Scientist: The target is a DUF6626 family protein from Rhodobacterales: MTLLQKTADKLIEHGLTENYRDFSRRYCKRTENYYYRQAYHNRDFSTGALLNCIVTIRRANSHYDRFATIFETEIDELGKLEMELSTELGSGPIDFRPAA

The starting nanobody, numbered sequentially along its chain, is: QVQLQESGGGLVQPGGSLRLSCAASGSLSNYNFMGWYRQAPGKQREPVAISRKRGPPRYAEPVKGRFTISRDNAQNKVYLQMNSLKPEDTAVYYCWLPDQRTFEDSWGQGTQVTVSS

Structure prediction before any mutation:
Amino acid sequence: MTLLQKTADKLIEHGLTENYRDFSRRYCKRTENYYYRQAYHNRDFSTGALLNCIVTIRRANSHYDRFATIFETEIDELGKLEMELSTELGSGPIDFRPAA
Amino acid sequence: QVQLQESGGGLVQPGGSLRLSCAASGSLSNYNFMGWYRQAPGKQREPVAISRKRGPPRYAEPVKGRFTISRDNAQNKVYLQMNSLKPEDTAVYYCWLPDQRTFEDSWGQGTQVTVSS
């Protein structure tokens, strides 16, 4: 199972995204068919999509954290995904460290 | 952004019932979460109930078994049935739509619920 598939499935399971098309657009910042194209070719995240997904997960976490009592499960899952995706990003050849 | 209008608040005796309604100005089909918050005098706004597109609704502990959230997709409305009301349920009740797509939330103006002898 690719990290792309795991991430999409977890976000859908918790209602944080609607479906794979919404995941492709909103989390990956790609066309709605991005997930299906990557799955068809047995590919994981591109580096750009991985970064976009991490940023979007951080925004989602910040959004739901204001309502932490009622979104405890969603916040926990977002934190786990962010950690996993950030680990994957850090193992690549590209340095995405923020300027400041 | 979707505009929200609450109704159904009022004055009721302890043990009574009220049904709050939230009308949305547009389709609710894009919202995975929709719910109710309340704010009692001198207190912070607190969650009451949330309806989820996937899975059972969630309730704050003080209202479990007494309140029921429901949704009418055809009419773009969210409801809160409040039974066995207590004086501690006295608050302004807000309809609330957290948008998972934009990470913005929409709030209604609120409706006053007063439970008093």

Structures and outcomes here are computed rather than measured, so every ranking reflects only predicted binding.

What does G55L do in the nanobody's CDR2?

Colleague: It ranks about the same, so the starting design remains the reference. Gly55 has no consistent contact, whereas leucine rests against target His14. Binder Phe33 also gains target Leu16 and loses Glu74, and these rearrangements bring no net benefit.

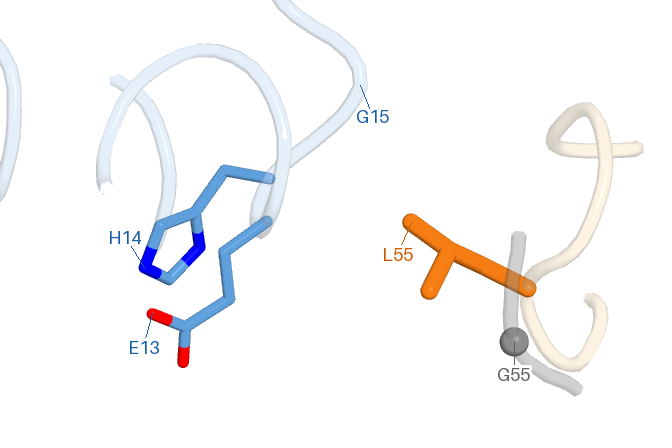
G55L beside target Glu13, His14 and Gly15, with the old side chain gray, the new one orange and target residues blue. These views use one predicted model apiece and draw its polar contacts as dashes; the text goes by what most predictions agree on, which may be fewer bonds.

Scientist: What about R58K, also in CDR2?

Colleague: That ranks worse. Arg58 hydrogen-bonds to the backbone of target Ile70 and forms a salt bridge with Glu74. Lysine keeps the charge, but perhaps cannot serve both partners as arginine's longer, forked side chain does. The variant has no reliable pose to confirm this.

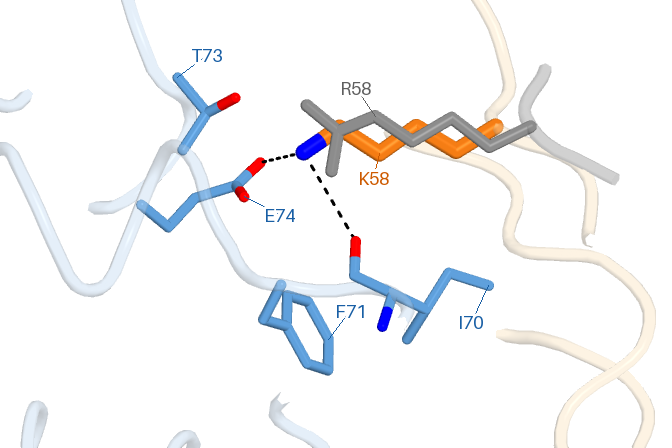
R58K with target Ile70, Phe71, Thr73 and Glu74.

Scientist: How does F33W/D105Q, in CDR1 and CDR3, compare?

Colleague: It ranks far worse, with an uncertain binding mode. In the reference, Phe33 nestles among target Gly15, Tyr64, Phe71 and Glu74, while Asp105 pairs with target Arg66 and touches Phe67. Tryptophan adds bulk and glutamine removes a charge, but their effects cannot be separated.

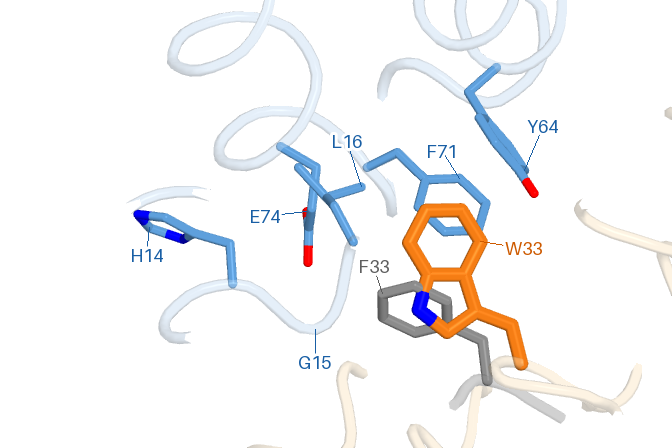
F33W among target His14, Gly15, Leu16, Tyr64, Phe71 and Glu74.

Scientist: And N32S/F103K, in those same loops?

Colleague: The pair ranks worse and yields no dependable pose. Asn32 hydrogen-bonds to target Glu18 and the Gly15 backbone, which a shorter serine might not reach. Phe103 lies along target Thr56, Arg59, Ala60 and His63, where lysine would replace a flat ring with a positive charge near an arginine. Either change could be responsible.

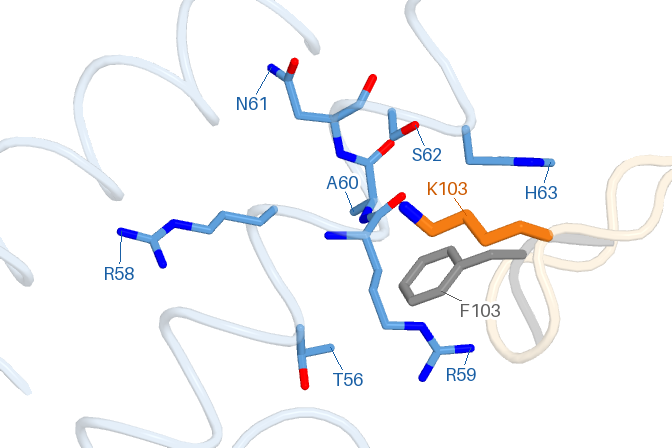
F103K, superimposed on the earlier design's pose, with target Thr56, Arg59, Ala60 and His63.

Scientist: What happens with D99Y in CDR3?

Colleague: The variant ranks worse. Asp99 only grazes target His63, and the tyrosine cannot be placed with confidence. So slight a contact does not explain the drop, though aspartate might help shape the loop.

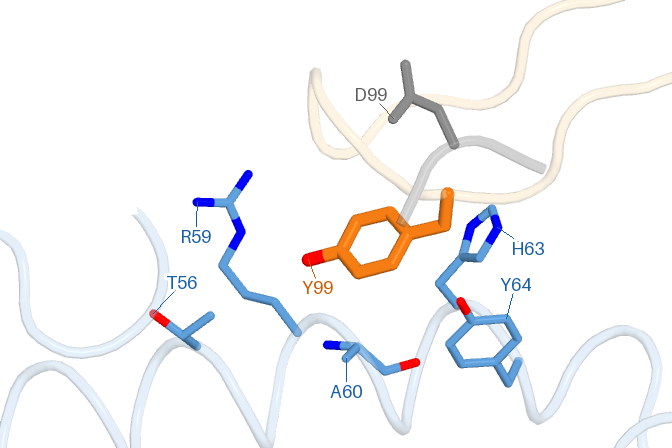
D99Y near target Arg59, Ala60, His63 and Tyr64.

Scientist: And next door, P98S?

Colleague: It also ranks worse, and its pose is doubtful. Pro98 makes only glancing contact with target His63 and Phe71. Proline restricts the backbone, so serine may leave CDR3 too flexible beside those rings.

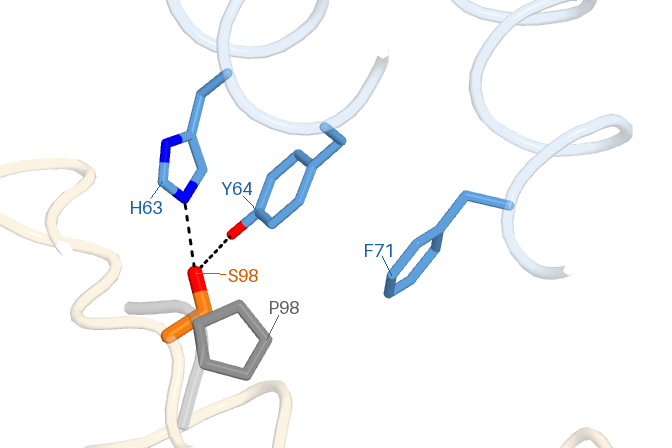
P98S with target His63, Tyr64 and Phe71.

Scientist: What comes of R52P/Q100E, in CDR2 and CDR3?

Colleague: Together they rank far worse, without a trustworthy pose. Arg52 brushes target Glu74, and Gln100 sits loosely by target Gly15, Leu16, Glu18 and Tyr64. Proline could distort CDR2, or the new glutamate could be repelled by Glu18. This variant cannot distinguish the two.

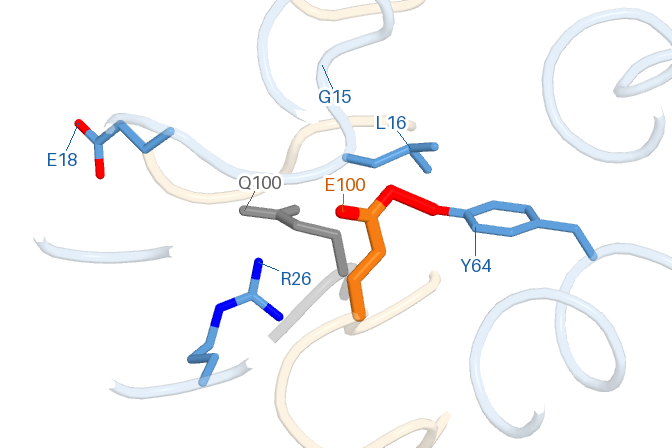
Q100E with target Gly15, Leu16, Glu18, Arg26 and Tyr64.

Scientist: How does F33L fare in CDR1?

Colleague: It ranks far worse. Leucine remains hydrophobic, but lacks the broad ring that Phe33 presents to target Gly15, Tyr64 and Phe71. No convincing pose emerges, so it is only an inference that this hollow needs phenylalanine's particular size and shape.

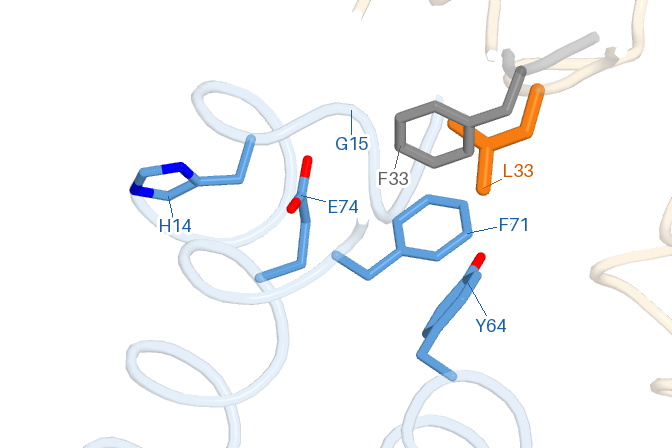
F33L among target His14, Gly15, Tyr64, Phe71 and Glu74.

Scientist: What about K53T in CDR2?

Colleague: This one ranks far worse, and its placement on the target is unresolved. Lys53 forms a salt bridge with target Glu18. Threonine is short and neutral, so the loss of that charge pair is a likely cause.

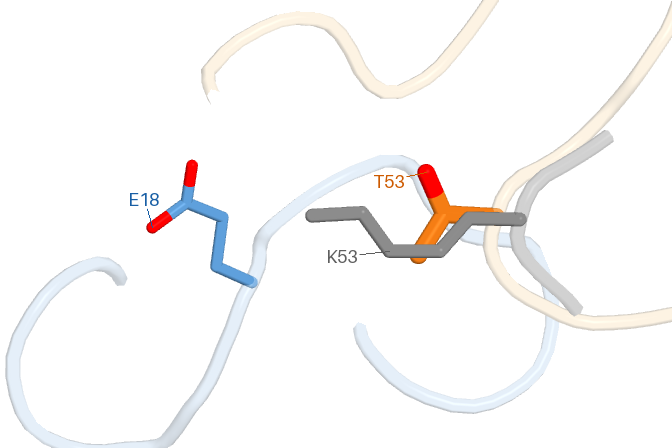
K53T with target Glu18.

Scientist: And N30D/D105E, in CDR1 and CDR3?

Colleague: It ranks far better and becomes the reference. Asn30 skims target Glu18, while Asp30 has no lasting contact. Glu105 has a longer reach than aspartate but keeps the same salt bridge to target Arg66 and contact with Phe67. Elsewhere, binder Phe33 loses target Glu74. These contacts do not explain so large a gain, and neither change can be credited alone.

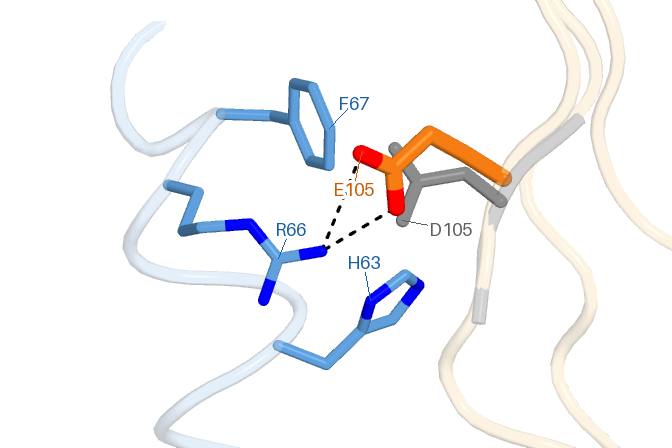
D105E with target His63, Arg66 and Phe67.

Scientist: On that reference, what does R52G do in CDR2?

Colleague: The variant ranks far worse. Arg52's faint contact with target Glu74 disappears. Binder Phe33 regains Glu74, but Gln100 in CDR3 loses a backbone hydrogen bond to target Arg26. Arginine may support the surrounding loops or offer a favorable charge near Glu74, and glycine could do neither.

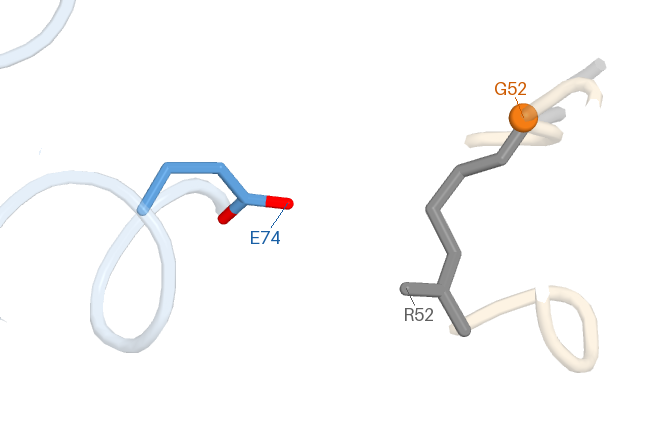
R52G with target Glu74.

Scientist: How about D99A in CDR3?

Colleague: It ranks far worse, with no well-defined pose. Asp99 still makes only marginal contact with target His63. With a small replacement now faring poorly as well as a large one, a role for aspartate in organizing the loop seems plausible.

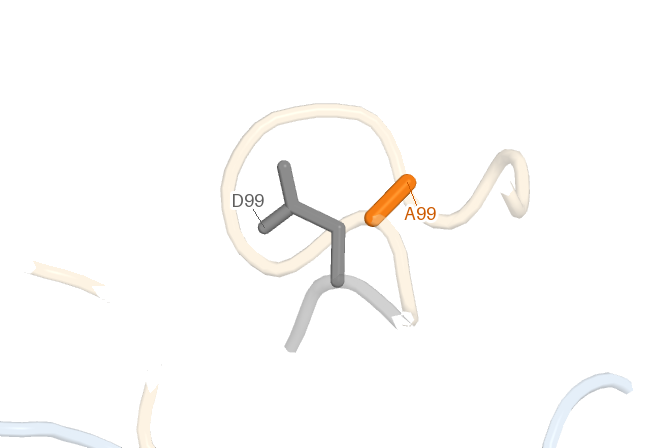
D99A, with no target residue close enough to be drawn.

Scientist: What is the result of Q100L/E105T, both in CDR3?

Colleague: That combination ranks far worse, and the modelled complex is unreliable. In the reference, Gln100 lies against target Leu16 and makes the backbone hydrogen bond to Arg26, while Glu105 meets target Arg66 and Phe67. Leucine removes a polar amide and threonine removes a charge, but this comparison alone cannot assign the blame.

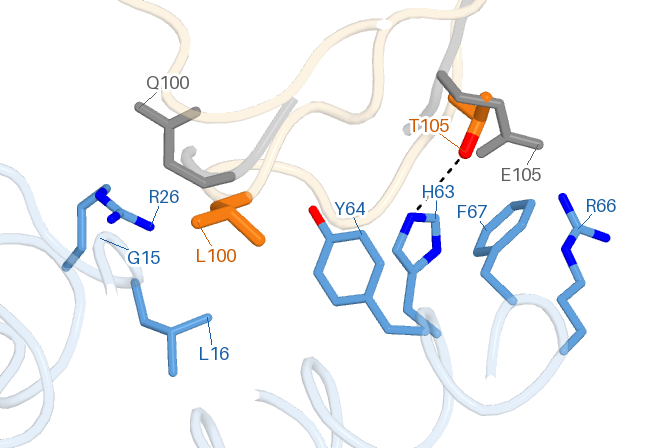
Q100L/E105T with target Leu16, Arg26, His63, Arg66 and Phe67.

Scientist: And E105G?

Colleague: Glycine ranks far worse, leaving the pose in doubt. Removing the side chain gives up the means both to pair with target Arg66 and to cover Phe67, and it may loosen the base of CDR3. This variant does not show which matters most.

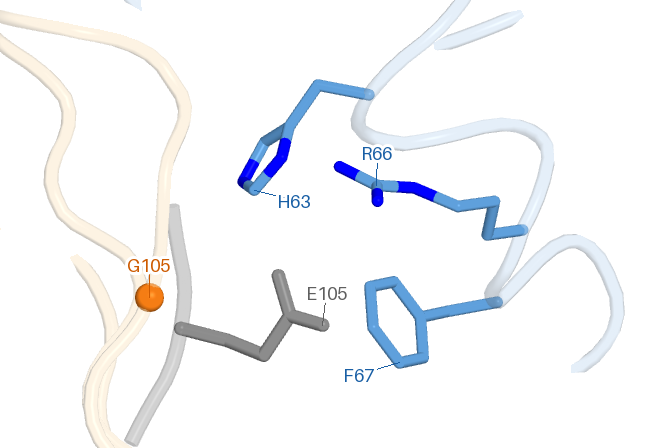
E105G with target His63, Arg66 and Phe67.

Scientist: What does P98S do on this background?

Colleague: Here it ranks far worse, again without a credible pose. Pro98 still only brushes target His63 and Phe71. A drop on both backgrounds supports the idea that its rigid ring helps hold CDR3 in shape.

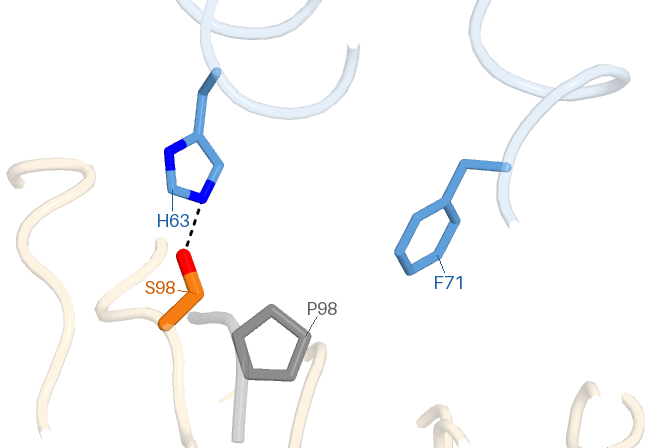
P98S with target His63 and Phe71.

Scientist: How does E105T fare by itself?

Colleague: It ranks better and is carried forward as the reference. Thr105 gives up the salt bridge to target Arg66 but stays against Phe67. Binder Pro98 now settles onto target Phe67 and Phe71, and binder Asp99 gains a backbone hydrogen bond to target His63. A compact, branched side chain seems to let CDR3 sit closer, making the salt bridge dispensable. This also points to Q100L as the damaging change in Q100L/E105T, at least in that combination.

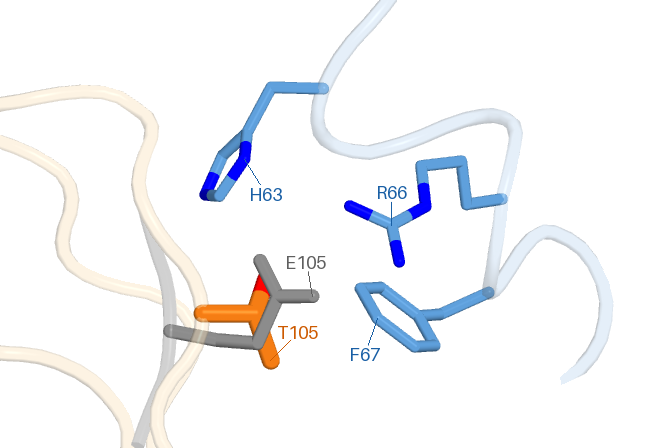
E105T with target His63, Arg66 and Phe67.

Scientist: From there, what about T105Y?

Colleague: Tyrosine ranks far worse. Where threonine touches target Phe67, the larger ring contacts His63, Arg66 and Phe67 and hydrogen-bonds to the His63 backbone. However, binder Pro98 loses Phe67, and binder Asp99 loses its bond to His63. Tyrosine appears to gain its own contacts at the expense of the loop's fit.

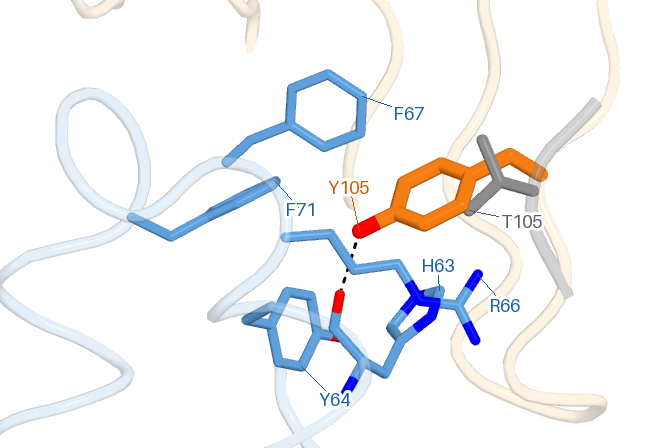
T105Y with target His63, Tyr64, Arg66, Phe67 and Phe71.

Scientist: And D99A, with Thr105 in place?

Colleague: It ranks far worse. Ala99 touches target Tyr64, but the backbone hydrogen bond to His63 is gone. Binder Pro98 and Trp107 both lose target Phe67, and binder Arg101 comes close to the like-charged target Arg25. Alanine could in principle make the same backbone bond, so these changes suggest that the loop shifts without the aspartate side chain.

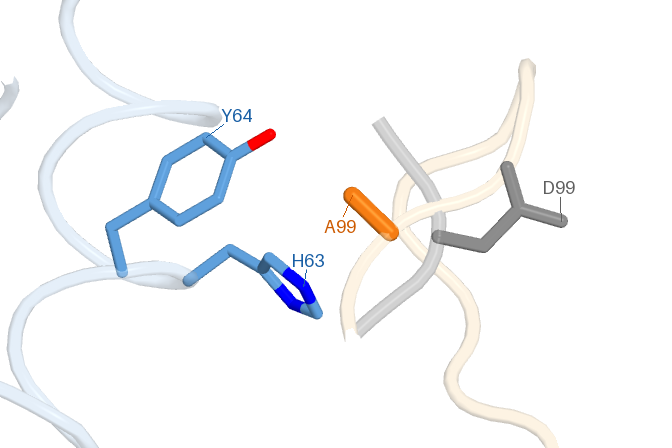
D99A with target His63 and Tyr64.

Scientist: Which design comes out best overall?

Colleague: The one carrying N30D/D105T, reached through N30D/D105E and then E105T. It ranks far better than the start and has a confidently predicted interface. Its sequence is: QVQLQESGGGLVQPGGSLRLSCAASGSLSDYNFMGWYRQAPGKQREPVAISRKRGPPRYAEPVKGRFTISRDNAQNKVYLQMNSLKPEDTAVYYCWLPDQRTFETSWGQGTQVTVSS

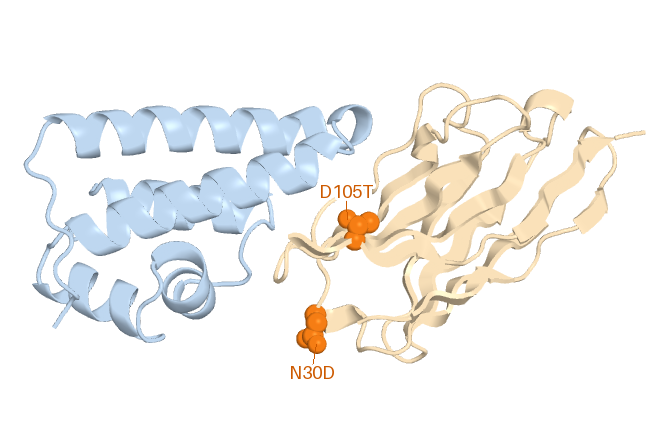
The whole final complex, with the target pale blue, the binder pale orange and side chains that differ from the start as orange spheres.

Scientist: So what does this target want from a binder?

Colleague: The predictions favor hydrophobic cover for target Phe67, Ile70 and Phe71, supplied by binder Phe33, Tyr37, Pro47, Ile50, Trp96, Pro98 and Trp107. Binder Phe103 covers another patch, from target Thr56 to His63. Of these positions, only 33 and 98 are probed by single changes, and they favor phenylalanine and proline.

Around that core, the predictions favor positive side chains facing the target's glutamates: binder Lys53 and Arg54 at Glu18, and Arg58 at Glu74 and the Ile70 backbone. Binder Asn32 adds a hydrogen bond to the target's Gly15 backbone. In CDR3, they favor keeping Asp99 and probably Gln100, whose backbone hydrogen bonds reach target His63 and Arg26, with a compact threonine at 105 against target Phe67. Binder Asp30 is retained, though its own contribution is unknown.

The changes to avoid are glycine or tyrosine at binder position 105, leucine at 33, threonine at 53 and lysine at 58. Replacing binder Arg52, Pro98 or Asp99 is also disfavored, even where their contacts look slight. On this target, preserving the fit of the loops appears to matter more than adding contacts at any one position.